A tyrosine at the end of a β-strand marks this site on a thioesterase from Bacteroidota, where the strand and a nearby helix form the surface facing a 70-residue minibinder. All structures and changes in binding described here come from computation, and none from measurement.

Target sequence: MYTIDLTVRGFHCDMFAHVNNARYLEFLEEARWEWLNTISSVKYFQEKNISFIVVSVHINYRRPAVLNDVLSIVTTPQGTGQRSATVKQEVIRKADGKLIADAEVVFAIIDNHTGKSIVLDDEMKELFTRLPDPSDS

Starting binder: SNSDEPPFTIDVRGPDYDGNEIFIRLRRRRGVWILKTFDEDGNLIDEAETRDEPIMKELFKEELSKVPGN

The predicted pose of the binder on its target:
């Protein structure tokens, strides 16, 4: 799944009832894990002995979210480099369609045995550029 | 130098409480965390540096509280 929904709860918020801004980074991370689990499996990555390491996040905070907002976290593949992959992530309030935050996230693939980044092969490049088929469940 | 630790960057953009764009950059390189805040003209307005990750996480959280503004 390239979209997850979450409901803002009191423990997400600061004393002013706005989502604490550090929480958005956590929401984005959870959405990336759900995306990875959708396009592949944990077993695939364990068998290849590889890890994903975020190397950069560029995030824009546009609007606050408040208690009981339902947020859709949309993750969209943006392409690959020789040793990296990029995703776009958007946090959208479901009730009014307003953009709360958006980010570009770059990650590298690390060989756990050597600790070094690897060159993406064709299989990995296809995996990290795969678009979802919402009717294919 | 620590060649096993990839560099890490978070760039944050958004309005402050007065509606002015601010930019916050968090970087980690060779075990050193650096946090910088810039105004919309590119002037550095705040800076911190530490090797203590828990301290930097709190400083970053405080800095993030400036964004988004009303």

In the starting design, binder T9, D11 and R13 form backbone hydrogen bonds along the target strand, from V55 to that tyrosine, Y61, while binder F8, I10 and V12 rest against the same stretch. From the binder's helix, F60 meets target L25, and L64 meets target N21 and A22. Binder V67, in the tail, lies against target Y61. Each step mutates the baseline, meaning the best design so far, and is compared with it.

Step 1 introduces T9V+I10V+D11M, and predicted affinity decreases. These binder strand residues originally pair with or lean on target V55, V57, H58 and I59, but the variant cannot be placed reliably on the target. The three mutations are not separable, and the starting design remains the baseline.

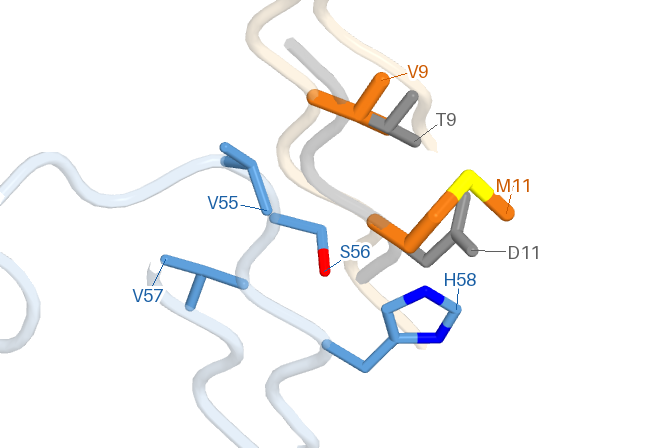
Binder D11M and T9V beside target V55 to H58, with old side chains in gray, new ones in orange and target residues in blue. Dashes in these pictures mark polar contacts in a single prediction; a bond that most other predictions lack is treated as absent in the text.

In step 2, R13K leaves predicted affinity about the same. Lysine keeps the backbone hydrogen bonds to target I59 and Y61 and the contact with N60, suggesting that one long, positive side chain can stand in for another. The baseline retains arginine.

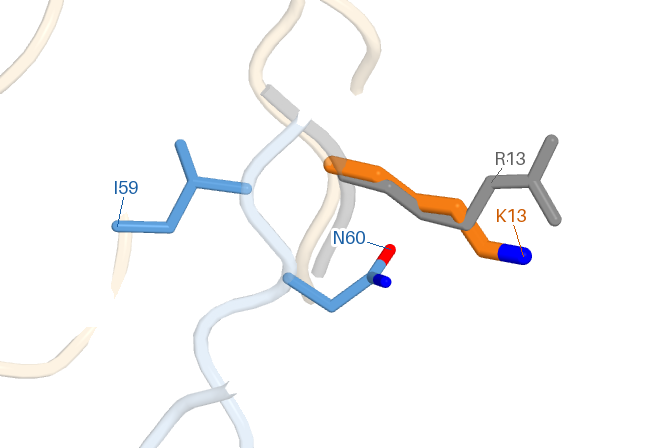
Binder R13K with target I59 and N60.

With D4A+L64M+P68A in step 3, predicted affinity is essentially unchanged. Binder M64 preserves the backbone hydrogen bond to target N21 and lies against Y61 in place of A22. Both new loop alanines only graze the target, while binder G69 gains a backbone hydrogen bond to target R63. These shifts bring no net benefit and are not kept.

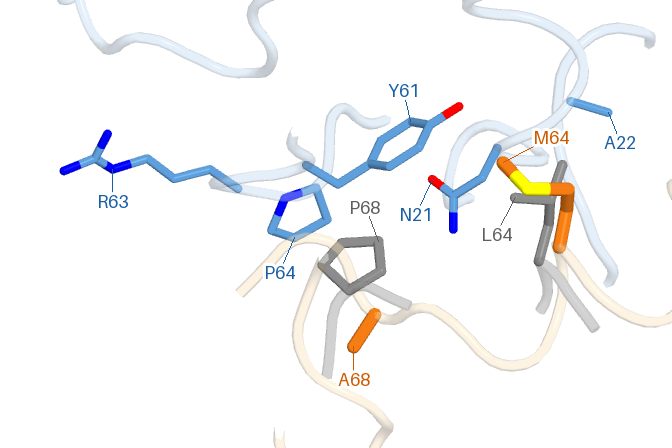
Binder L64M and P68A among target N21, A22, Y61, R63 and P64.

Step 4 makes R13P, and predicted affinity decreases sharply. R13 pairs through its backbone with target I59 and Y61, whereas the variant has no dependable binding mode. Proline lacks an amide hydrogen and fits poorly into a regular strand, so it probably breaks the pairing that lysine preserves.

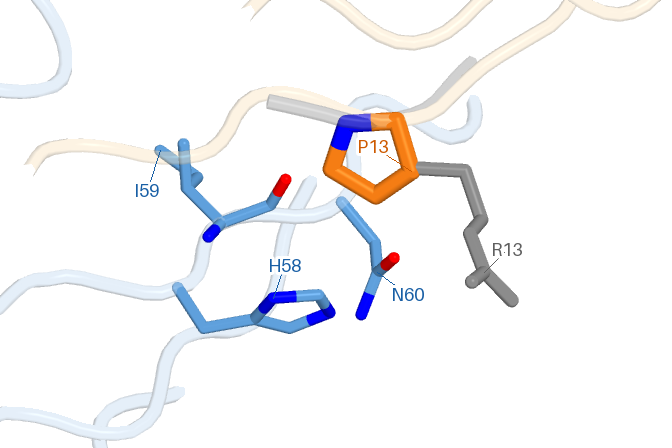
Binder R13P, laid onto the earlier design's pose, with target H58, I59 and N60.

Step 5, V67I, has little effect on predicted affinity. Like valine, isoleucine in the binder's tail sits against target Y61 and hydrogen-bonds through its backbone to N21, and binder N70 now reaches target P64. There seems to be room for the extra carbon, but the baseline stays as it is.

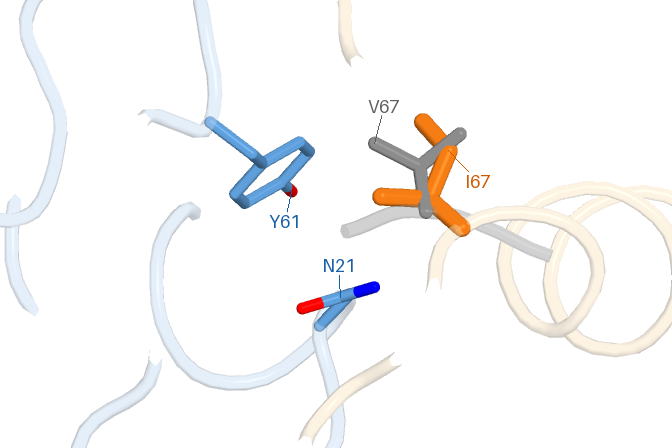
Binder V67I next to target N21 and Y61.

For V12Y in step 6, the decrease in predicted affinity is large. The valine on the binder's strand nestles against target I59 and Y61, and with tyrosine there the complex is no longer modelled with confidence. An aromatic ring is probably too bulky for this space.

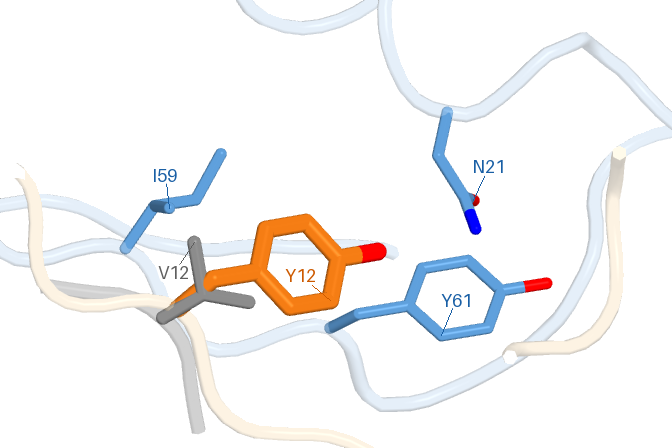
Binder V12Y with target N21, I59 and Y61.

In step 7, L64P greatly decreases predicted affinity. The leucine touches target N21 and A22 and makes a backbone hydrogen bond to N21, while the variant's position on the target is uncertain. Proline likely distorts this end of the binder's helix, besides removing a hydrophobic reach that methionine can supply.

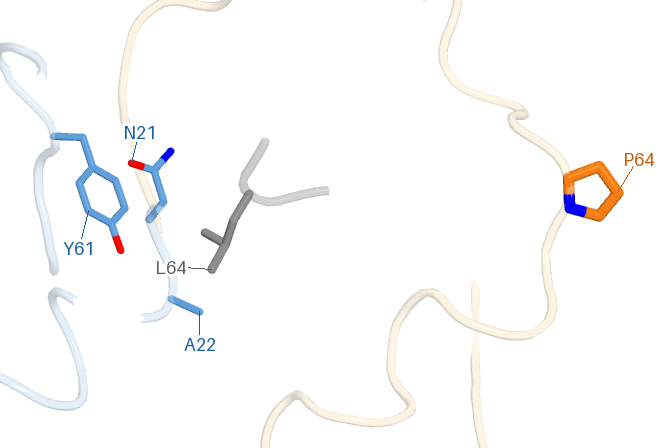
Binder L64P, superimposed on the earlier design's pose, near target N21, A22 and Y61.

Step 8 introduces S65N, and predicted affinity holds level. Neither serine nor asparagine makes lasting contact with the target from this position on the binder's helix, which plausibly explains the indifference. Serine stays.

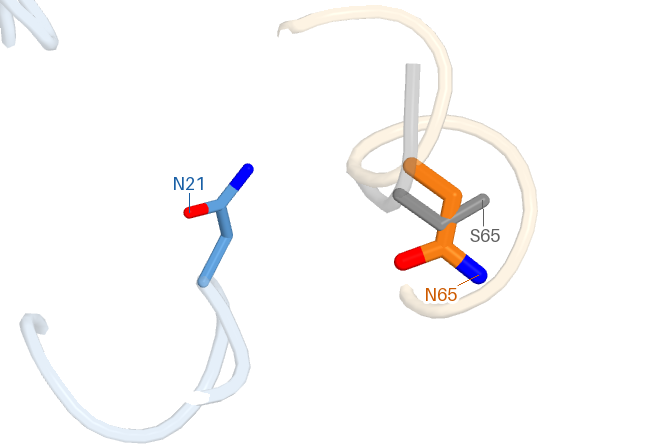
Binder S65N shown with target N21.

With E5L+F8L+D11N in step 9, predicted affinity increases. Binder N11 keeps the backbone pairing with target V57 and I59 and adds a hydrogen bond to H58, against which aspartate only rests. Binder L8 covers target V54 and V55 as phenylalanine does, and loop position 5 has no stable contact either way. The new hydrogen bond is a plausible cause, although no variant isolates it. All three mutations enter the baseline.

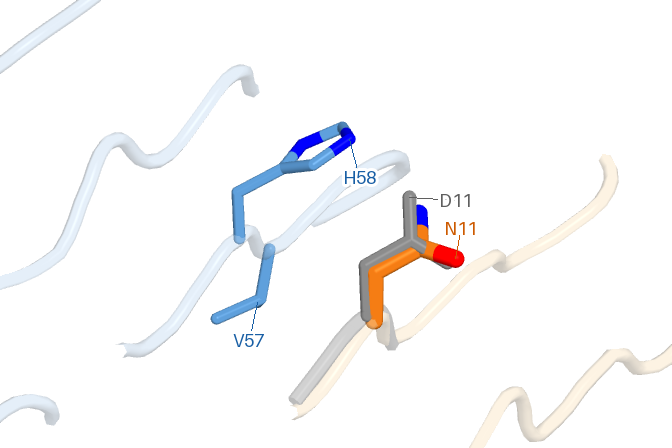
Binder D11N beside target V57 and H58.

Step 10 combines P7I+R13A+L64F, and predicted affinity decreases steeply. In the baseline, binder P7 brushes target V55, R13 pairs with target I59 and Y61, and L64 fits against target N21 and A22. No reliable arrangement emerges for the variant. Phenylalanine may crowd the target helix, or alanine may weaken the binder's strand, but the effects cannot be disentangled.

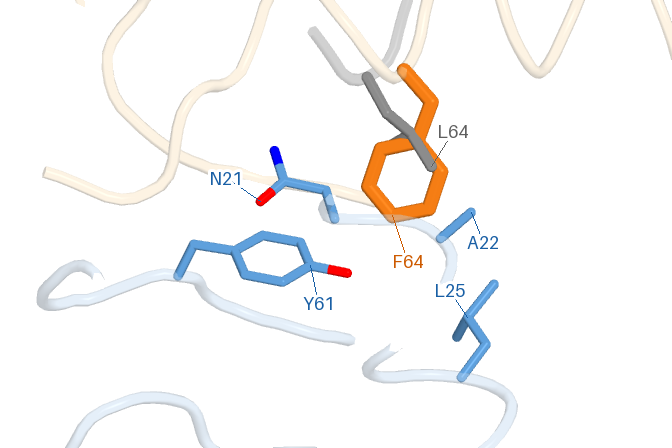
Binder L64F with target N21, A22, L25 and Y61.

Step 11 applies R13K to the current baseline, with no appreciable change in predicted affinity. Backbone pairing with target I59 and Y61 persists. A hydrogen bond that this baseline makes from binder N70 to target H18 disappears, suggesting that it contributes little. The mutation is not adopted.

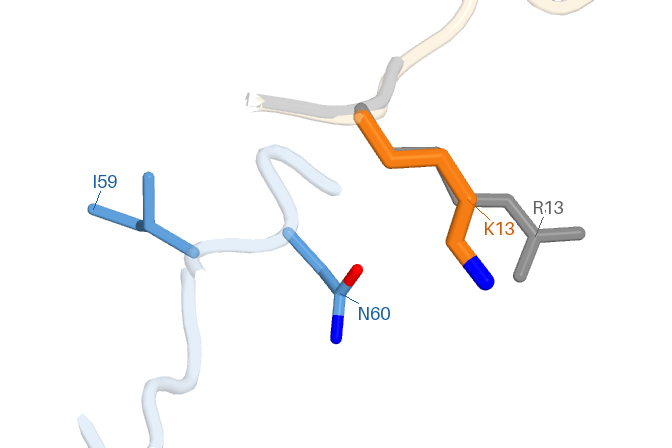
Binder R13K alongside target I59 and N60.

After K61V in step 12, predicted affinity is much as before. The lysine on the binder's helix lies against target N20, whereas the shorter valine only skims N20 and A22. Binder N70 also loses its hold on target H18. Neither contact appears essential, and the baseline keeps lysine.

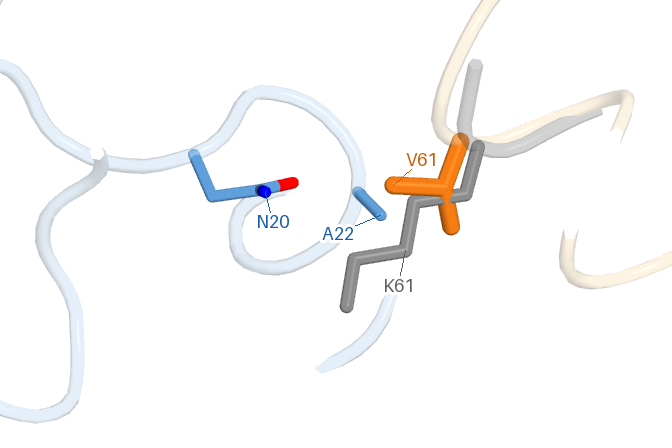
Binder K61V near target N20 and A22.

In step 13, P7M+G69K+N70Q decreases predicted affinity. In the binder's tail, K69 forms a salt bridge with target D14 where glycine has no regular partner, and Q70 trades target H18 for target P64. Binder M7, like proline, hardly reaches target V55, and R13 regains contact with target N60. The contacts do not explain the decrease, but they show that an added salt bridge is no guarantee of a gain.

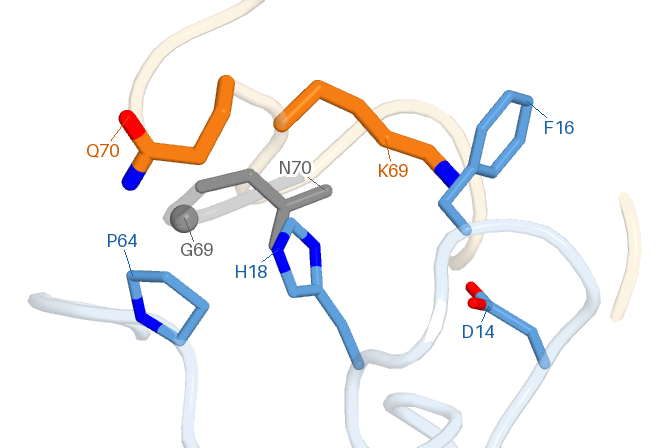
Binder G69K and N70Q with target D14, F16, H18 and P64, the old binder laid onto the new pose.

Step 14 makes R13V+P15M+G69Y, and predicted affinity decreases. Binder V13 maintains the strand pairing, M15 gives up proline's faint contact with target Y61, and Y69 settles against target R63 and P64. Elsewhere, the hydrogen bonds from binder N11 to target H58 and from binder N70 to target H18 are lost, as is the contact of binder V67 with target Y61. These indirect losses may outweigh the new tail contacts.

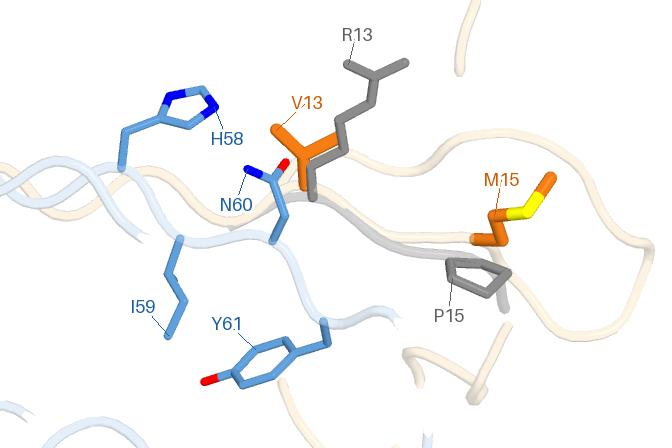
Binder R13V and P15M along target H58 to Y61.

From P7W+T9E+N11M in step 15 comes a decrease in predicted affinity. The strands stay paired, but binder M11 lacks asparagine's hydrogen bond to target H58, which bonds to binder E9 instead. Binder W7 only grazes target V54 and V55, R13 gains target N60, and N70 loses its bond to target H18. Methionine at position 11 also features in step 1, so it may suit the histidine poorly, although it is accompanied by other mutations both times.

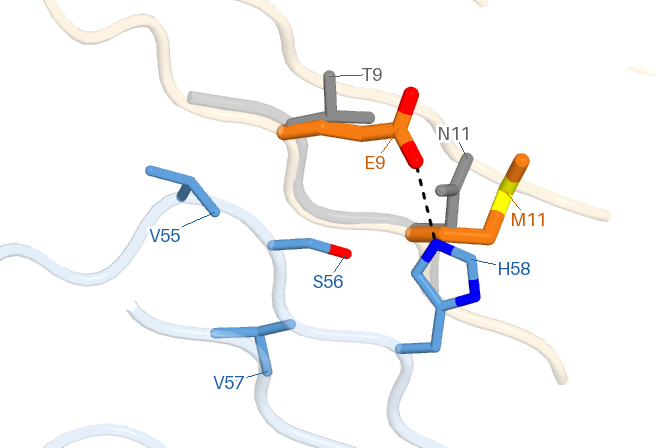
Binder N11M and T9E across from target V55 to H58.

With V12L+K61G+G69Q in step 16, predicted affinity decreases greatly. In the baseline, binder V12 contacts target I59 and Y61, K61 contacts target N20, and G69 is unengaged. The variant finds no well-defined placement. Leucine may overfill position 12, as tyrosine seems to, and glycine may loosen the binder's helix, but neither effect is isolated.

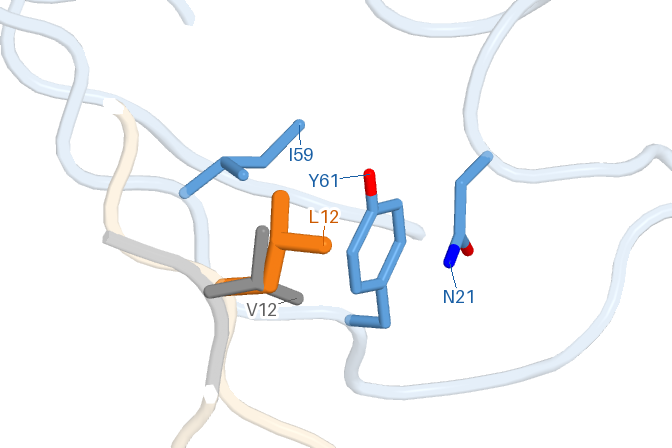
Binder V12L among target N21, I59 and Y61.

In step 17, V12A increases predicted affinity. Alanine still touches target Y61 but no longer I59. Binder R13 gains contact with target N60 and binder K61 with target A22, while N70 leaves target H18. A smaller side chain may let both strand and helix seat more closely, which would fit the results with tyrosine and leucine. A12 is carried forward.

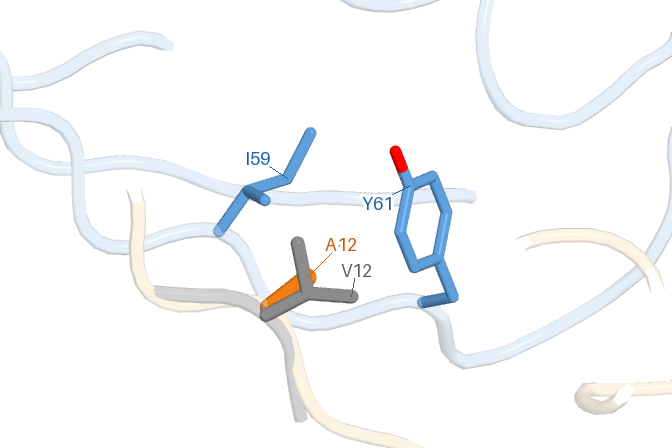
Binder V12A beside target I59 and Y61.

Step 18 combines N11H+V67I+N70Q, and predicted affinity increases. Binder H11 retains the strand pairing and both hydrogen-bonds to and rests on target H58. Binder I67 keeps valine's contacts with target N21 and Y61, and Q70 remains peripheral, brushing target H18 and P64. Since V67I alone is neutral on an earlier baseline, histidine is a candidate cause, but such similar contacts leave the gain unexplained. This variant becomes the baseline.

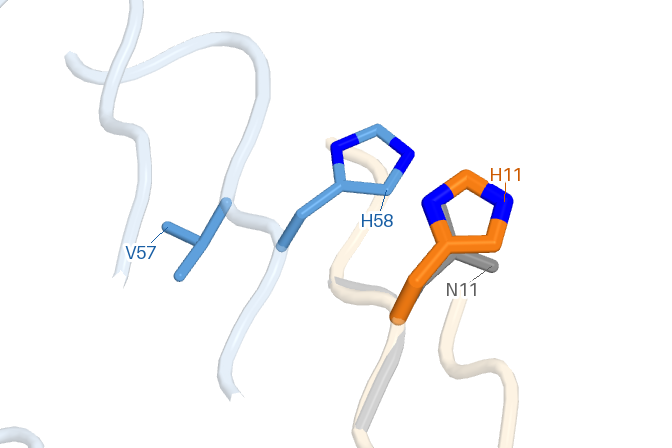
Binder N11H with target V57 and H58.

In step 19, R13K leaves predicted affinity roughly unchanged. In this baseline the arginine also hydrogen-bonds to target N60. Lysine loses that bond but still lies against N60 and pairs with target I59 and Y61, so the extra bond appears dispensable. Arginine is retained.

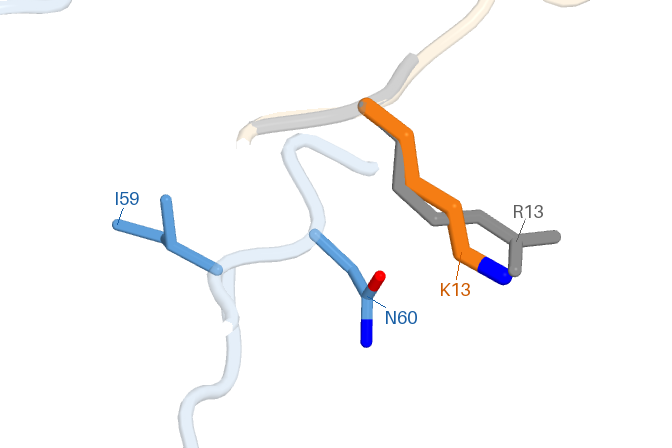
Binder R13K next to target I59 and N60.

The best design overall is that of step 18. It carries E5L+F8L+D11H+V12A+V67I+N70Q, its interface is modelled with confidence, and its predicted affinity is far above that of the starting design.

Final binder: SNSDLPPLTIHARGPDYDGNEIFIRLRRRRGVWILKTFDEDGNLIDEAETRDEPIMKELFKEELSKIPGQ

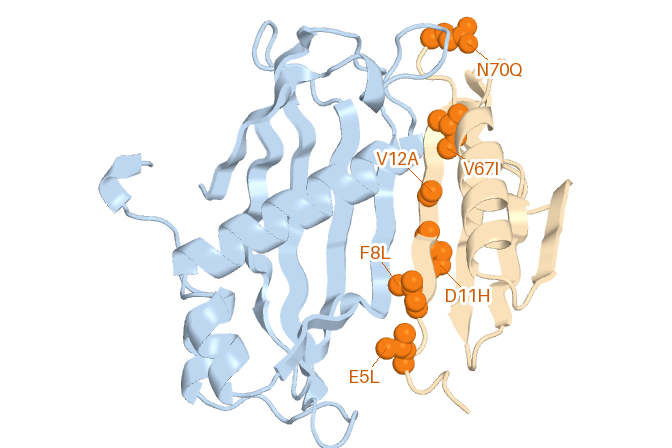
The whole final complex, with the target in pale blue, the binder in pale orange and side chains that differ from the start as orange spheres.

Against this target, the predictions favor a binder strand whose positions 9, 11 and 13 pair through the backbone with target V55, V57, I59 and Y61, with hydrophobic residues at binder positions 8 and 10 covering the target's valines. Binder position 12, facing target Y61, does best when small, and alanine there is the only mutation that increases predicted affinity on its own. At binder position 11, the favored designs have asparagine or histidine hydrogen-bonding to target H58, although each arrives with other mutations. Position 13 accepts arginine or lysine equally. The rest of the modelled interface places binder F60 on target L25, leucine or methionine at binder position 64 against target N21, and valine or isoleucine at binder position 67 on target Y61.

The predictions disfavor proline at binder positions 13 and 64 and bulk at position 12. Methionine at 11 and phenylalanine at 64 are also suspect, though seen only in combination. Added contacts from binder positions 69 and 70, even a salt bridge, show no clear predicted benefit.